Designing a minibinder against a bacterial peptidase domain

A phenylalanine stands out from a helix of this target, with an open strand edge close by. The protein is a peptidase S24/S26A/S26B/S26C domain-containing protein from an Oscillospiraceae bacterium, and the binder has 65 residues. All structures and binding effects described here are computed, and none is measured in a laboratory.

Target sequence: MNNRIYKTTKELTPFIKEMLENNKSVQLTVTGNSMFPLFKHLRDTVTVKKTDDYKKYDIILYLRKNGELVLHRVVKVKDEVFYLCGDNQILIEYPIYKDQIMGKVTSFVRKGKSIKADSFISKFYAVFWCFLLKVRKPVIKALLKIWGFIKR

Starting binder sequence: MKYILKFGENKIPIKKIKLIKKDDDDFIEITFKFNGKEFTFLFPKKGKVNTQSSLLYVELEIEKV

The predicted pose of the binder on its target:
């Protein structure tokens, strides 16, 4: 009898860490909207693997101090500090250090289609979306304020 | 009595599986080994653990061999 079961990553963190440390790929289902529009809540999955190094535009799995496992994009690396932001967010999270990073997305299934993270379209999307974030931060903040007021 | 825990492309033999009845709910306790370490986790029998505090879920499958 085959049963699909879902478990929060917090309880499974020791097992996920052991797998990544032993060069296994880990598949995770995305929840929340922090990586929207690339990933949608409970629709898309990612495959994560530990690598020797991480760079700008990588989508990384990292451990916050509160024990949460989070999946966000690297938007800047400077002086061994990683600067992270969800694709649907404007707030940059830092400092994040390499010892908090458990792995990076190497491929994903989006709308039922498998896509490699190093593909041309994935790279183009990452550069474009990060460019928009840099240019549109104050505009997005202003629009959210206006929308909260207008409603309807 | 042969079960495999599937985690993406990974297949891990389940060492022990137990039905646990707790109040109004049934749970499955699964014990397995990976890399010389033993793990035991409790899963609800009927579907998902849905918590708003989690940002990611792990999808697991129990397969009878």
């Amino acid at each position: 009898m085959n049963n699909r079961i879902y478990k929060t990553t917090k309880e499974l963190t020791p097992f996920i860490k052991e797998m990544l440390e032993n060069n296994k790929s880990v598949q995770l289902t995305v929840t929340g909207n922090s990586m929207f529009p690339l990933f949608k809540h409970l629709r898309d999955t990612v495959t994560v693997k530990k690598t020797d190094d991480y760079k700008k535009y990588d989508i990384i799995l990292y451990l916050r101090k509160n024990g949460e496992l989070v999946l966000h994009r690297v938007v800047k690396v400077k002086d061994e500090v990683f600067y992270l932001c969800g694709d649907n967010q404007i707030l940059i999270e830092y400092p994040i250090y390499k010892d908090q990073i458990m792995g990076k997305v190497t491929s994903f299934v989006r709308k039922g289609k498998s896509i490699k993270a190093d593909s041309f379209i994935s790279k183009f999307y990452a550069v474009f979306w990060c460019f928009l974030l840099k240019v549109r931060k104050p505009v997005i903040k202003a629009l959210l304020k206006i929308w909260g007021f207008i409603k309807r | 009595m042969k079960y495999i825990l599937k985690f993406g492309e990974n297949k891990i033999p389940i060492k022990k599986i137990k039905l646990i009845k707790k109040d109004d709910d049934d749970f499955i306790e699964i014990t397995f080994k990976f890399n010389g370490k033993e793990f035991t986790f409790l899963f609800p029998k009927k579907g998902k653990v849905n918590t708003q505090s989690s940002l990611l879920y792990v999808e697991l499958e129990i397969e009878k061999v």

That phenylalanine is the target's Phe15, surrounded by the binder's Phe7, Ile12, Phe32, Phe34, Phe39 and Phe41. The binder's sixth strand pairs with the target's backbone at Asn3, Ile5 and Lys7. Each trial alters the parent sequence, the best binder so far, and only improvements are carried forward.

Trial 1 changes phenylalanine 34 to arginine and lysine 64 to serine, and the variant is predicted to engage the target far less strongly than the parent sequence. No reliable pose emerges. The binder's Lys64 only grazes the target, whereas Phe34 covers the target's Phe15, Glu18, Met19, Asn22 and Lys24. Replacing that ring with a charge is the likelier cause, though the changes are not separated.

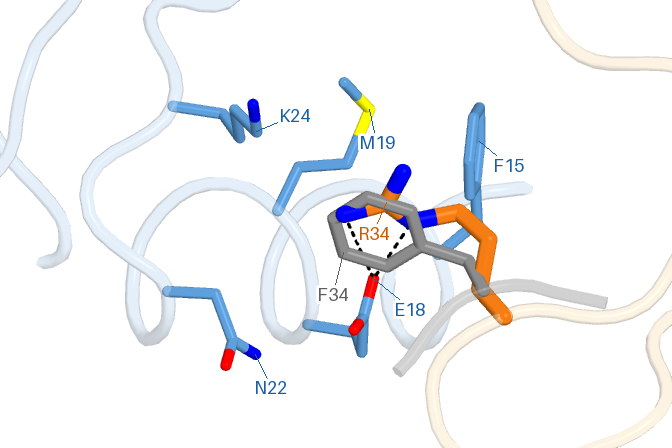
Phenylalanine 34 to arginine near target Phe15, Glu18 and Met19, with the old side chain gray, the new one orange and target residues blue. Only one of the repeated predictions is pictured each time, with dashes for its possible hydrogen bonds; the text counts only contacts that most of the models share.

Trial 2 changes glycine 8 to leucine and isoleucine 62 to arginine. As a result, predicted affinity falls sharply, and the placement becomes uncertain. The binder's Ile62 pairs with the backbone of target Asn3 and rests on Ile5, a greasy contact ill suited to arginine. Leucine may also strain the loop at position 8.

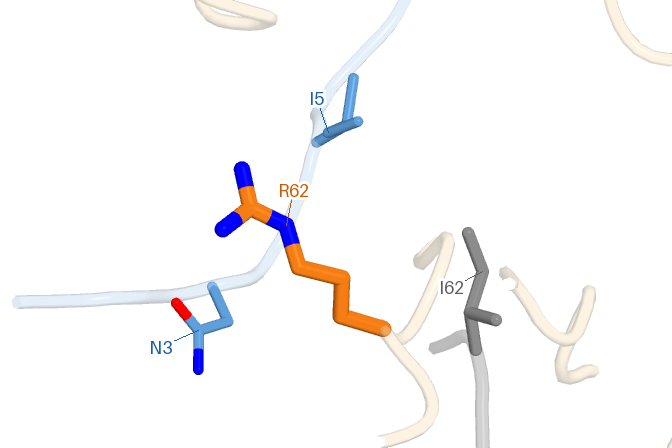
Isoleucine 62 to arginine, with target Asn3 and Ile5.

Trial 3 changes asparagine 10 to aspartate and glutamate 59 to methionine, with a negative effect on computed binding. Asp10 trades a hydrogen bond to the backbone of target Ser25 for a salt bridge with Lys24. Met59 lies against the target's Arg4 and Tyr6 but loses glutamate's salt bridge and hydrogen bond to them, which may outweigh the new charge pair.

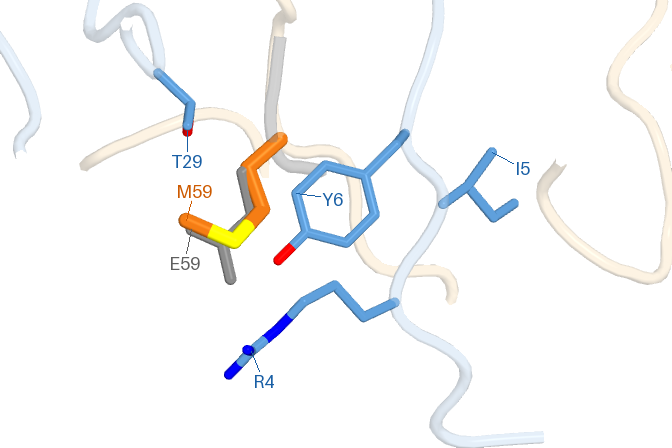
Glutamate 59 to methionine, with target Arg4 and Tyr6.

Trial 4 changes isoleucine 62 to threonine, and our model suggests that this hinders recognition. The complex is no longer modelled with confidence. Threonine keeps the branching that suits a strand but is smaller and polar, so the contact with target Ile5 probably needs more hydrocarbon.

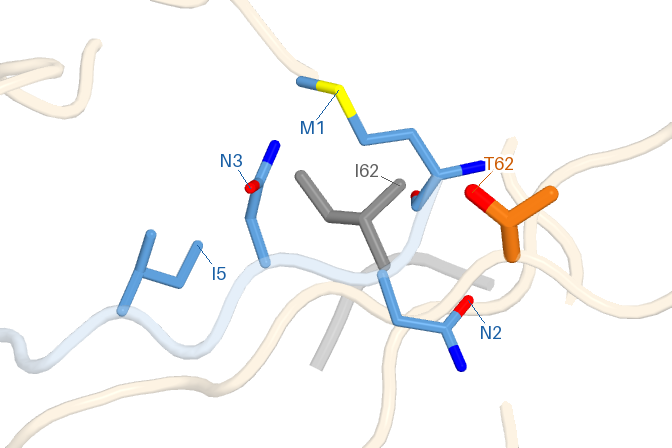
Isoleucine 62 to threonine, laid onto the earlier design's pose, with target Asn3 and Ile5.

Trial 5 changes glutamate 9 to serine and leucine 60 to valine, and this binder underperforms the parent sequence in predicted binding. Position 9 hardly meets the target either way. Val60 keeps its backbone pairing with target Ile5 but no longer packs against it, nor does the binder's Ile62. Valine may simply be too short.

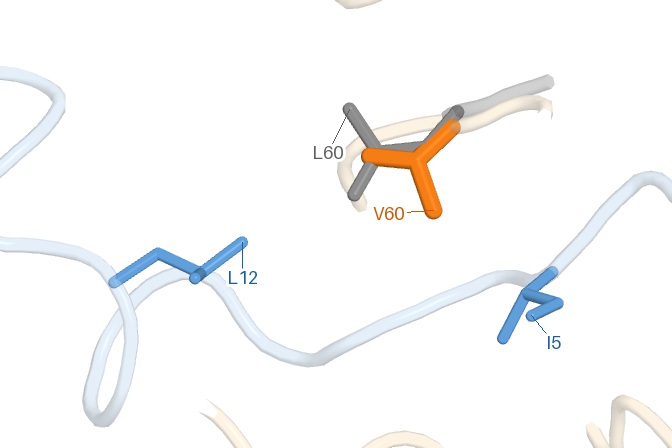
Leucine 60 to valine, with target Ile5 and Leu12.

Trial 6 changes asparagine 10 to leucine, and the variant is expected to engage the target about as strongly as the parent sequence. Leucine stays on target Met19 and gives up the hydrogen bond to Ser25, which therefore seems dispensable, although contacts also shift elsewhere. The change is not kept.

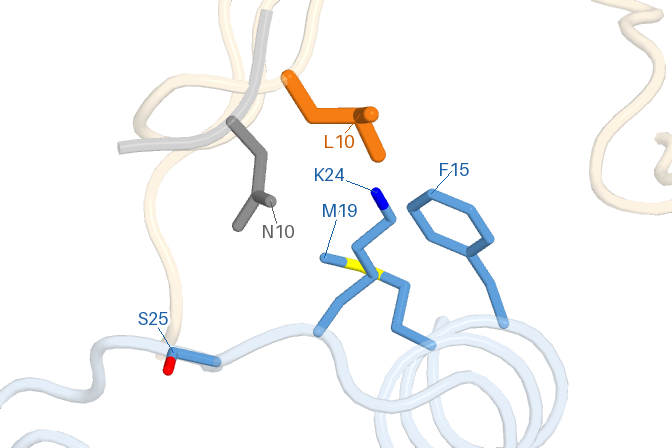
Asparagine 10 to leucine, with target Met19 and Ser25.

Trial 7 changes isoleucine 12 to valine and phenylalanine 41 to leucine. Predicted affinity decreases, with no dependable pose. Both original side chains touch target Phe15, and Phe41 also covers Leu12. Shrinking them together plausibly leaves this hydrophobic patch underfilled.

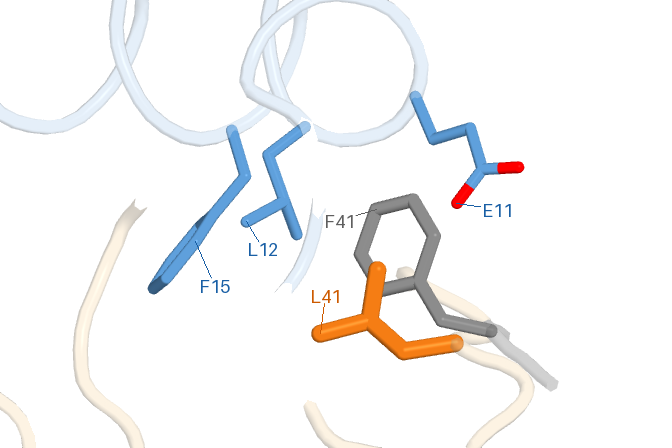
Phenylalanine 41 to leucine, with target Leu12 and Phe15.

Trial 8 changes leucine 56 to glycine and leucine 60 to isoleucine, and the computed effect on binding is negative. Gly56 keeps a backbone hydrogen bond to target Thr31 but loses the pairing with Thr9 and the packing on Thr9, Val30 and Leu71. Ile60 only brushes target Ile5 and no longer pairs with it. Either loss could be responsible.

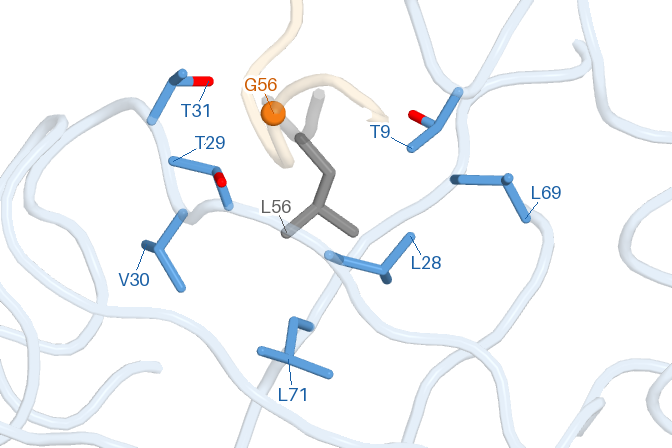
Leucine 56 to glycine, with target Thr9, Val30 and Leu71.

Trial 9 changes lysine 37 to phenylalanine and glutamate 61 to tryptophan, which our model suggests impairs recognition. The pose is unreliable. Phenylalanine cannot reproduce the binder's Lys37 salt bridge to target Glu18, and tryptophan brings a large ring to where Glu61 meets the target's polar Asn2. Both could contribute.

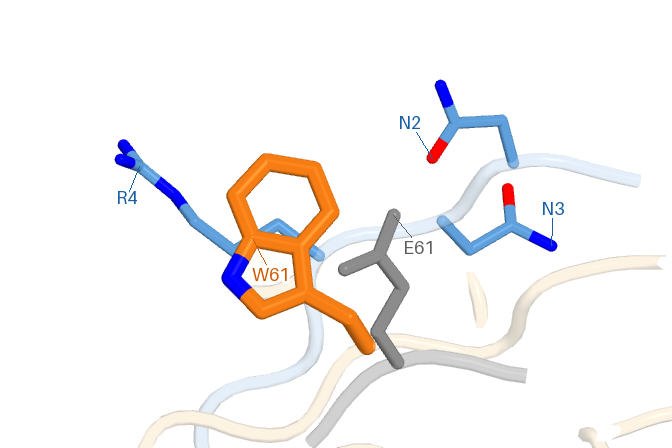
Glutamate 61 to tryptophan, with target Asn2, Asn3 and Arg4.

Trial 10 changes valine 58 to tryptophan, and this binder is predicted to bind less well than the parent sequence. The model cannot place it convincingly. Val58 pairs with the backbone of target Lys7 and tucks against Leu12, where an indole probably lacks room.

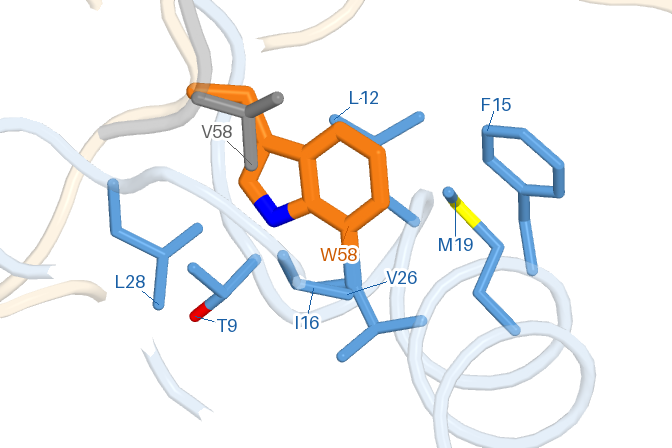
Valine 58 to tryptophan, with target Leu12, Phe15 and Leu28.

Trial 11 changes phenylalanine 43 to tyrosine, and the variant engages the target less strongly in the prediction. Both rings lie on target Ile5 and Lys7, so the contacts leave the loss unexplained. A hydroxyl without a partner is one possibility.

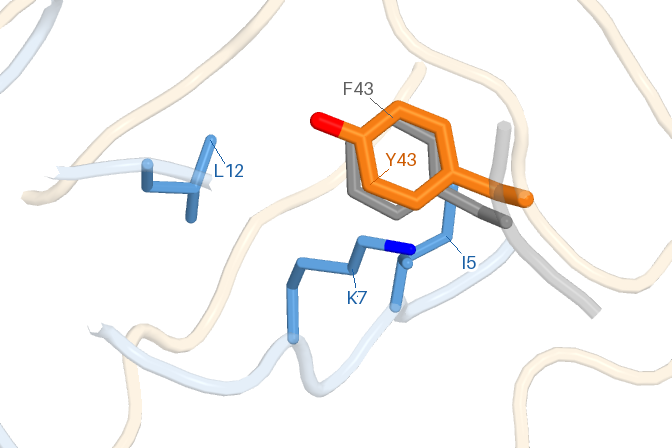
Phenylalanine 43 to tyrosine, with target Ile5 and Lys7.

Trial 12 changes phenylalanine 41 to tyrosine, and predicted affinity increases. The ring stays on target Leu12 and Phe15 and now also reaches Lys7, while the binder's Glu61 picks up target Asn3. No new hydrogen bond appears, so the benefit may come from slightly broader coverage. This becomes the parent sequence.

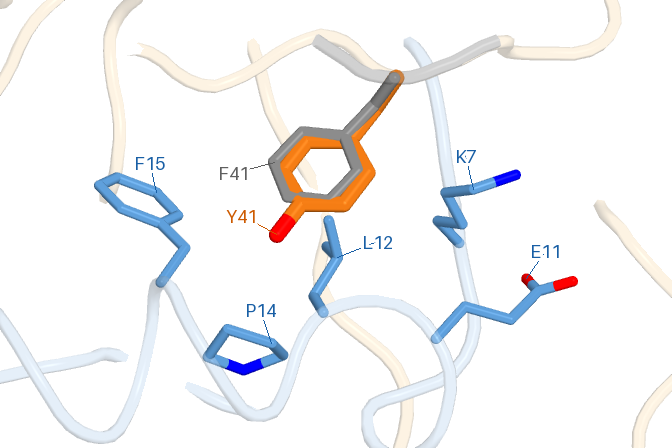
Phenylalanine 41 to tyrosine, with target Lys7, Leu12 and Phe15.

Trial 13 changes leucine 5 to serine and glutamate 59 to methionine, with a strongly negative effect on modelled binding. Met59 again forfeits the polar bonds to target Arg4 and Tyr6, although the binder's Glu61 takes over the salt bridge. Leu5 scarcely touches the target, yet the binder's Phe7 now leaves target Met19, Val26 and Gln27. Serine may unsettle the binder's first strand from within.

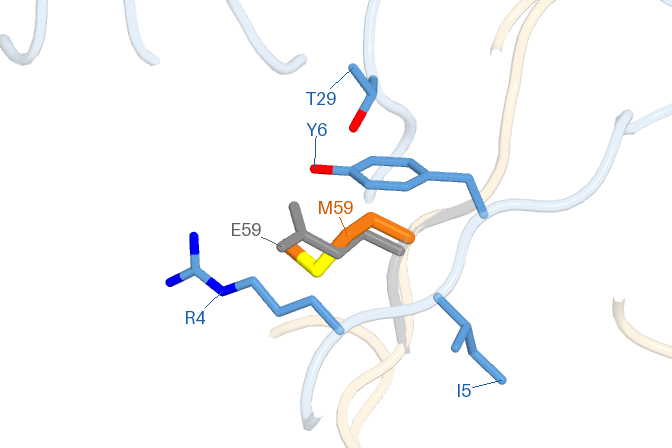
Glutamate 59 to methionine, with target Arg4, Ile5 and Tyr6.

Trial 14 changes phenylalanine 39 to tyrosine, and our model suggests that recognition is essentially unaffected. The ring leaves target Glu18 but stays on Pro14 and Phe15, apparently the contacts that matter more. The parent sequence is retained.

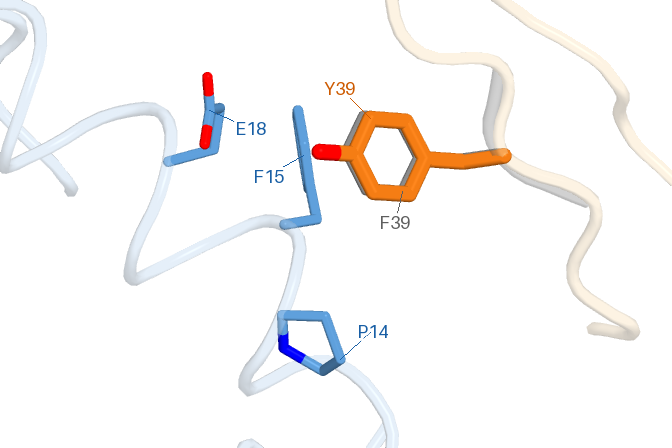
Phenylalanine 39 to tyrosine, with target Pro14, Phe15 and Glu18.

Trial 15 changes leucine 55 to serine and tyrosine 57 to leucine, and this binder outperforms the parent sequence in predicted binding. Ser55 keeps a backbone hydrogen bond to target Thr31 but drops the contact with Glu68. Leu57 still pairs with target Thr29 and packs on it and Tyr6, while leaving Thr31 and Leu42. The binder's Leu56 shifts from target Thr9 to Thr29. Smaller side chains may let this segment settle, but the contacts give no clear explanation. Both changes are carried forward.

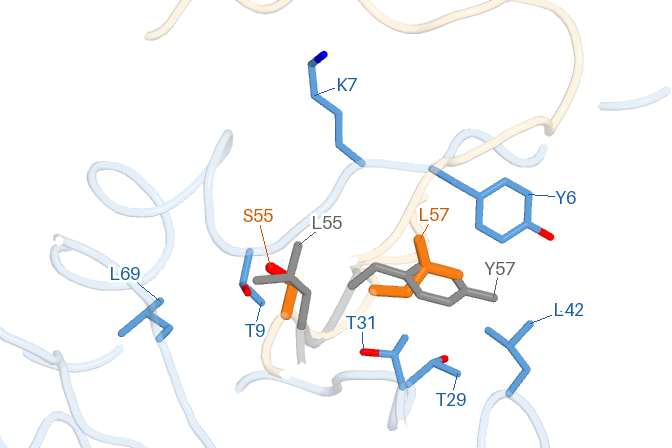
Tyrosine 57 to leucine and leucine 55 to serine, with target Tyr6, Thr29 and Thr31.

Trial 16 changes tyrosine 41 to isoleucine and isoleucine 62 to serine, and the variant is predicted to engage the target far less strongly. No trustworthy pose remains. The changes remove the ring over target Leu12 and Phe15 and the hydrophobic partner of Ile5. Their shares are unknown, but both echo earlier losses at these positions.

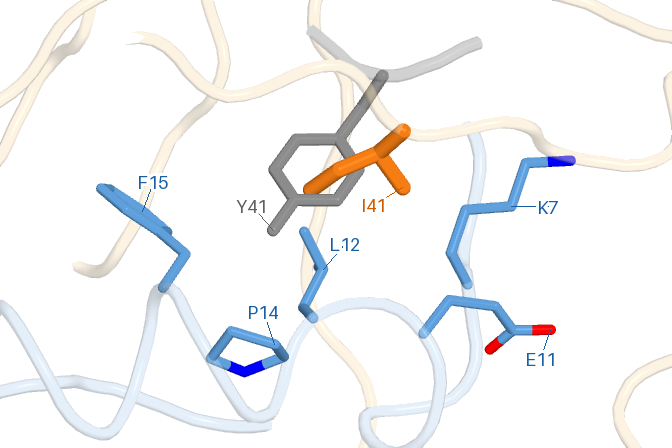
Tyrosine 41 to isoleucine, with target Leu12 and Phe15.

Trial 17 changes asparagine 35 to histidine and valine 58 to leucine, and computed affinity drops steeply. His35 keeps a hydrogen bond to target Asn22 but loses the one to Glu18. Leu58 reaches further, to target Phe15 and Leu28, while the binder's Phe7 and Asn10 slip off target Val26 and Met19. The extra bulk may wedge the surfaces apart, though the histidine could also be responsible.

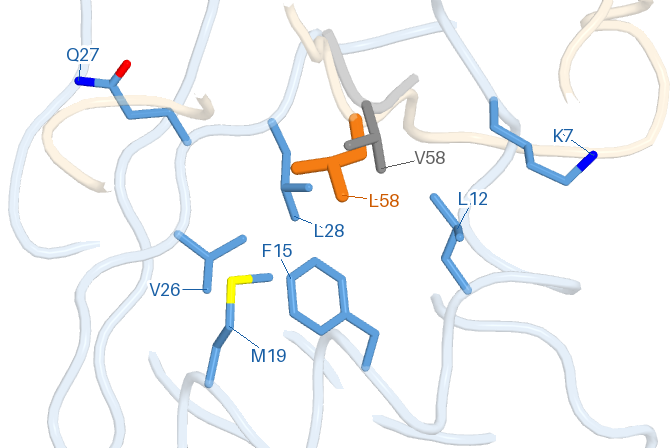
Valine 58 to leucine, with target Leu12, Phe15 and Leu28.

Trial 18 changes phenylalanine 39 to tyrosine and valine 49 to proline, and the predicted effect on binding is positive. Tyr39 sits on target Pro14 and Phe15 as it did in trial 14. Where Val49 touches only target Tyr6, Pro49 also covers Lys7 and Thr8, and the binder's Lys48 joins it on Tyr6. Since the tyrosine was neutral earlier, proline is the likelier contributor, perhaps by stiffening the loop, but it is not tested alone. Both changes are kept.

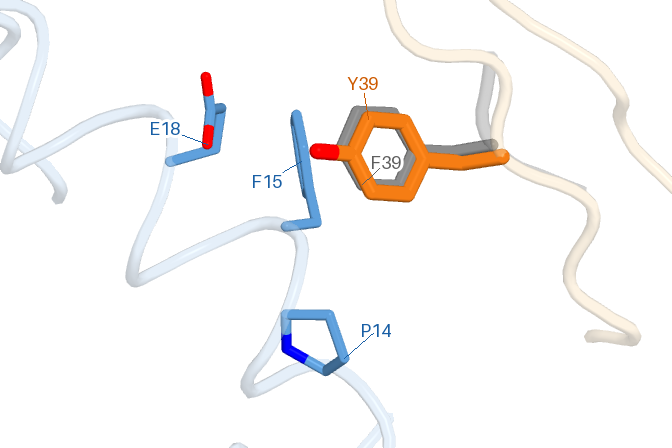
Phenylalanine 39 to tyrosine, with target Pro14, Phe15 and Glu18.

This is the best design overall, carrying Tyr39, Tyr41, Pro49, Ser55 and Leu57. It is predicted to bind far better than the starting binder, with a confidently modelled interface.

Final binder sequence: MKYILKFGENKIPIKKIKLIKKDDDDFIEITFKFNGKEYTYLFPKKGKPNTQSSSLLVELEIEKV

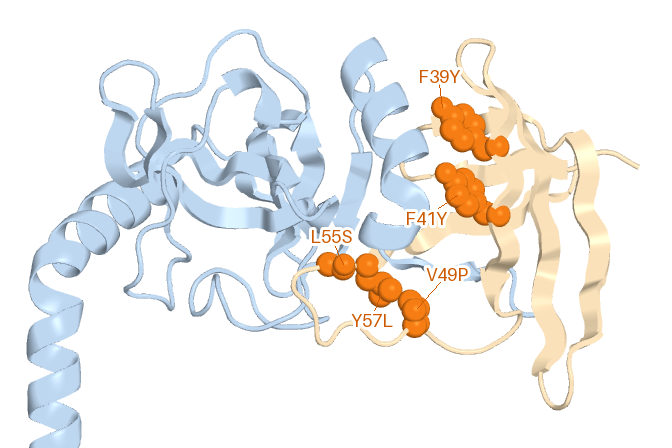
The whole final complex, with the target pale blue, the binder pale orange and the side chains that differ from the start as orange spheres.

The predictions favor a hydrophobic, largely aromatic cover for the target's Phe15, built from binder positions 7, 12, 32, 34, 39 and 41. Tyrosine is preferred at 41, either tyrosine or phenylalanine serves at 39, and phenylalanine is preferred at nearby 43. At the rim, the best design keeps the binder's Asn35 and Lys37 as polar partners for target Glu18.

Along the target's strand edge, they favor unbroken backbone pairing, with binder Leu56 anchoring one end, a compact Val58 against target Leu12, Glu59 facing target Arg4 and Tyr6, and Leu60 and Ile62 on target Ile5. Binder Ser55 with Leu57, and probably Pro49, improve the modelled fit. Judging partly from paired changes, the things to avoid are charge at 34, loss of the ring at 41, glycine at 56, extra bulk at 58, methionine at 59, shorter-reaching side chains at 60 and polar ones at 62.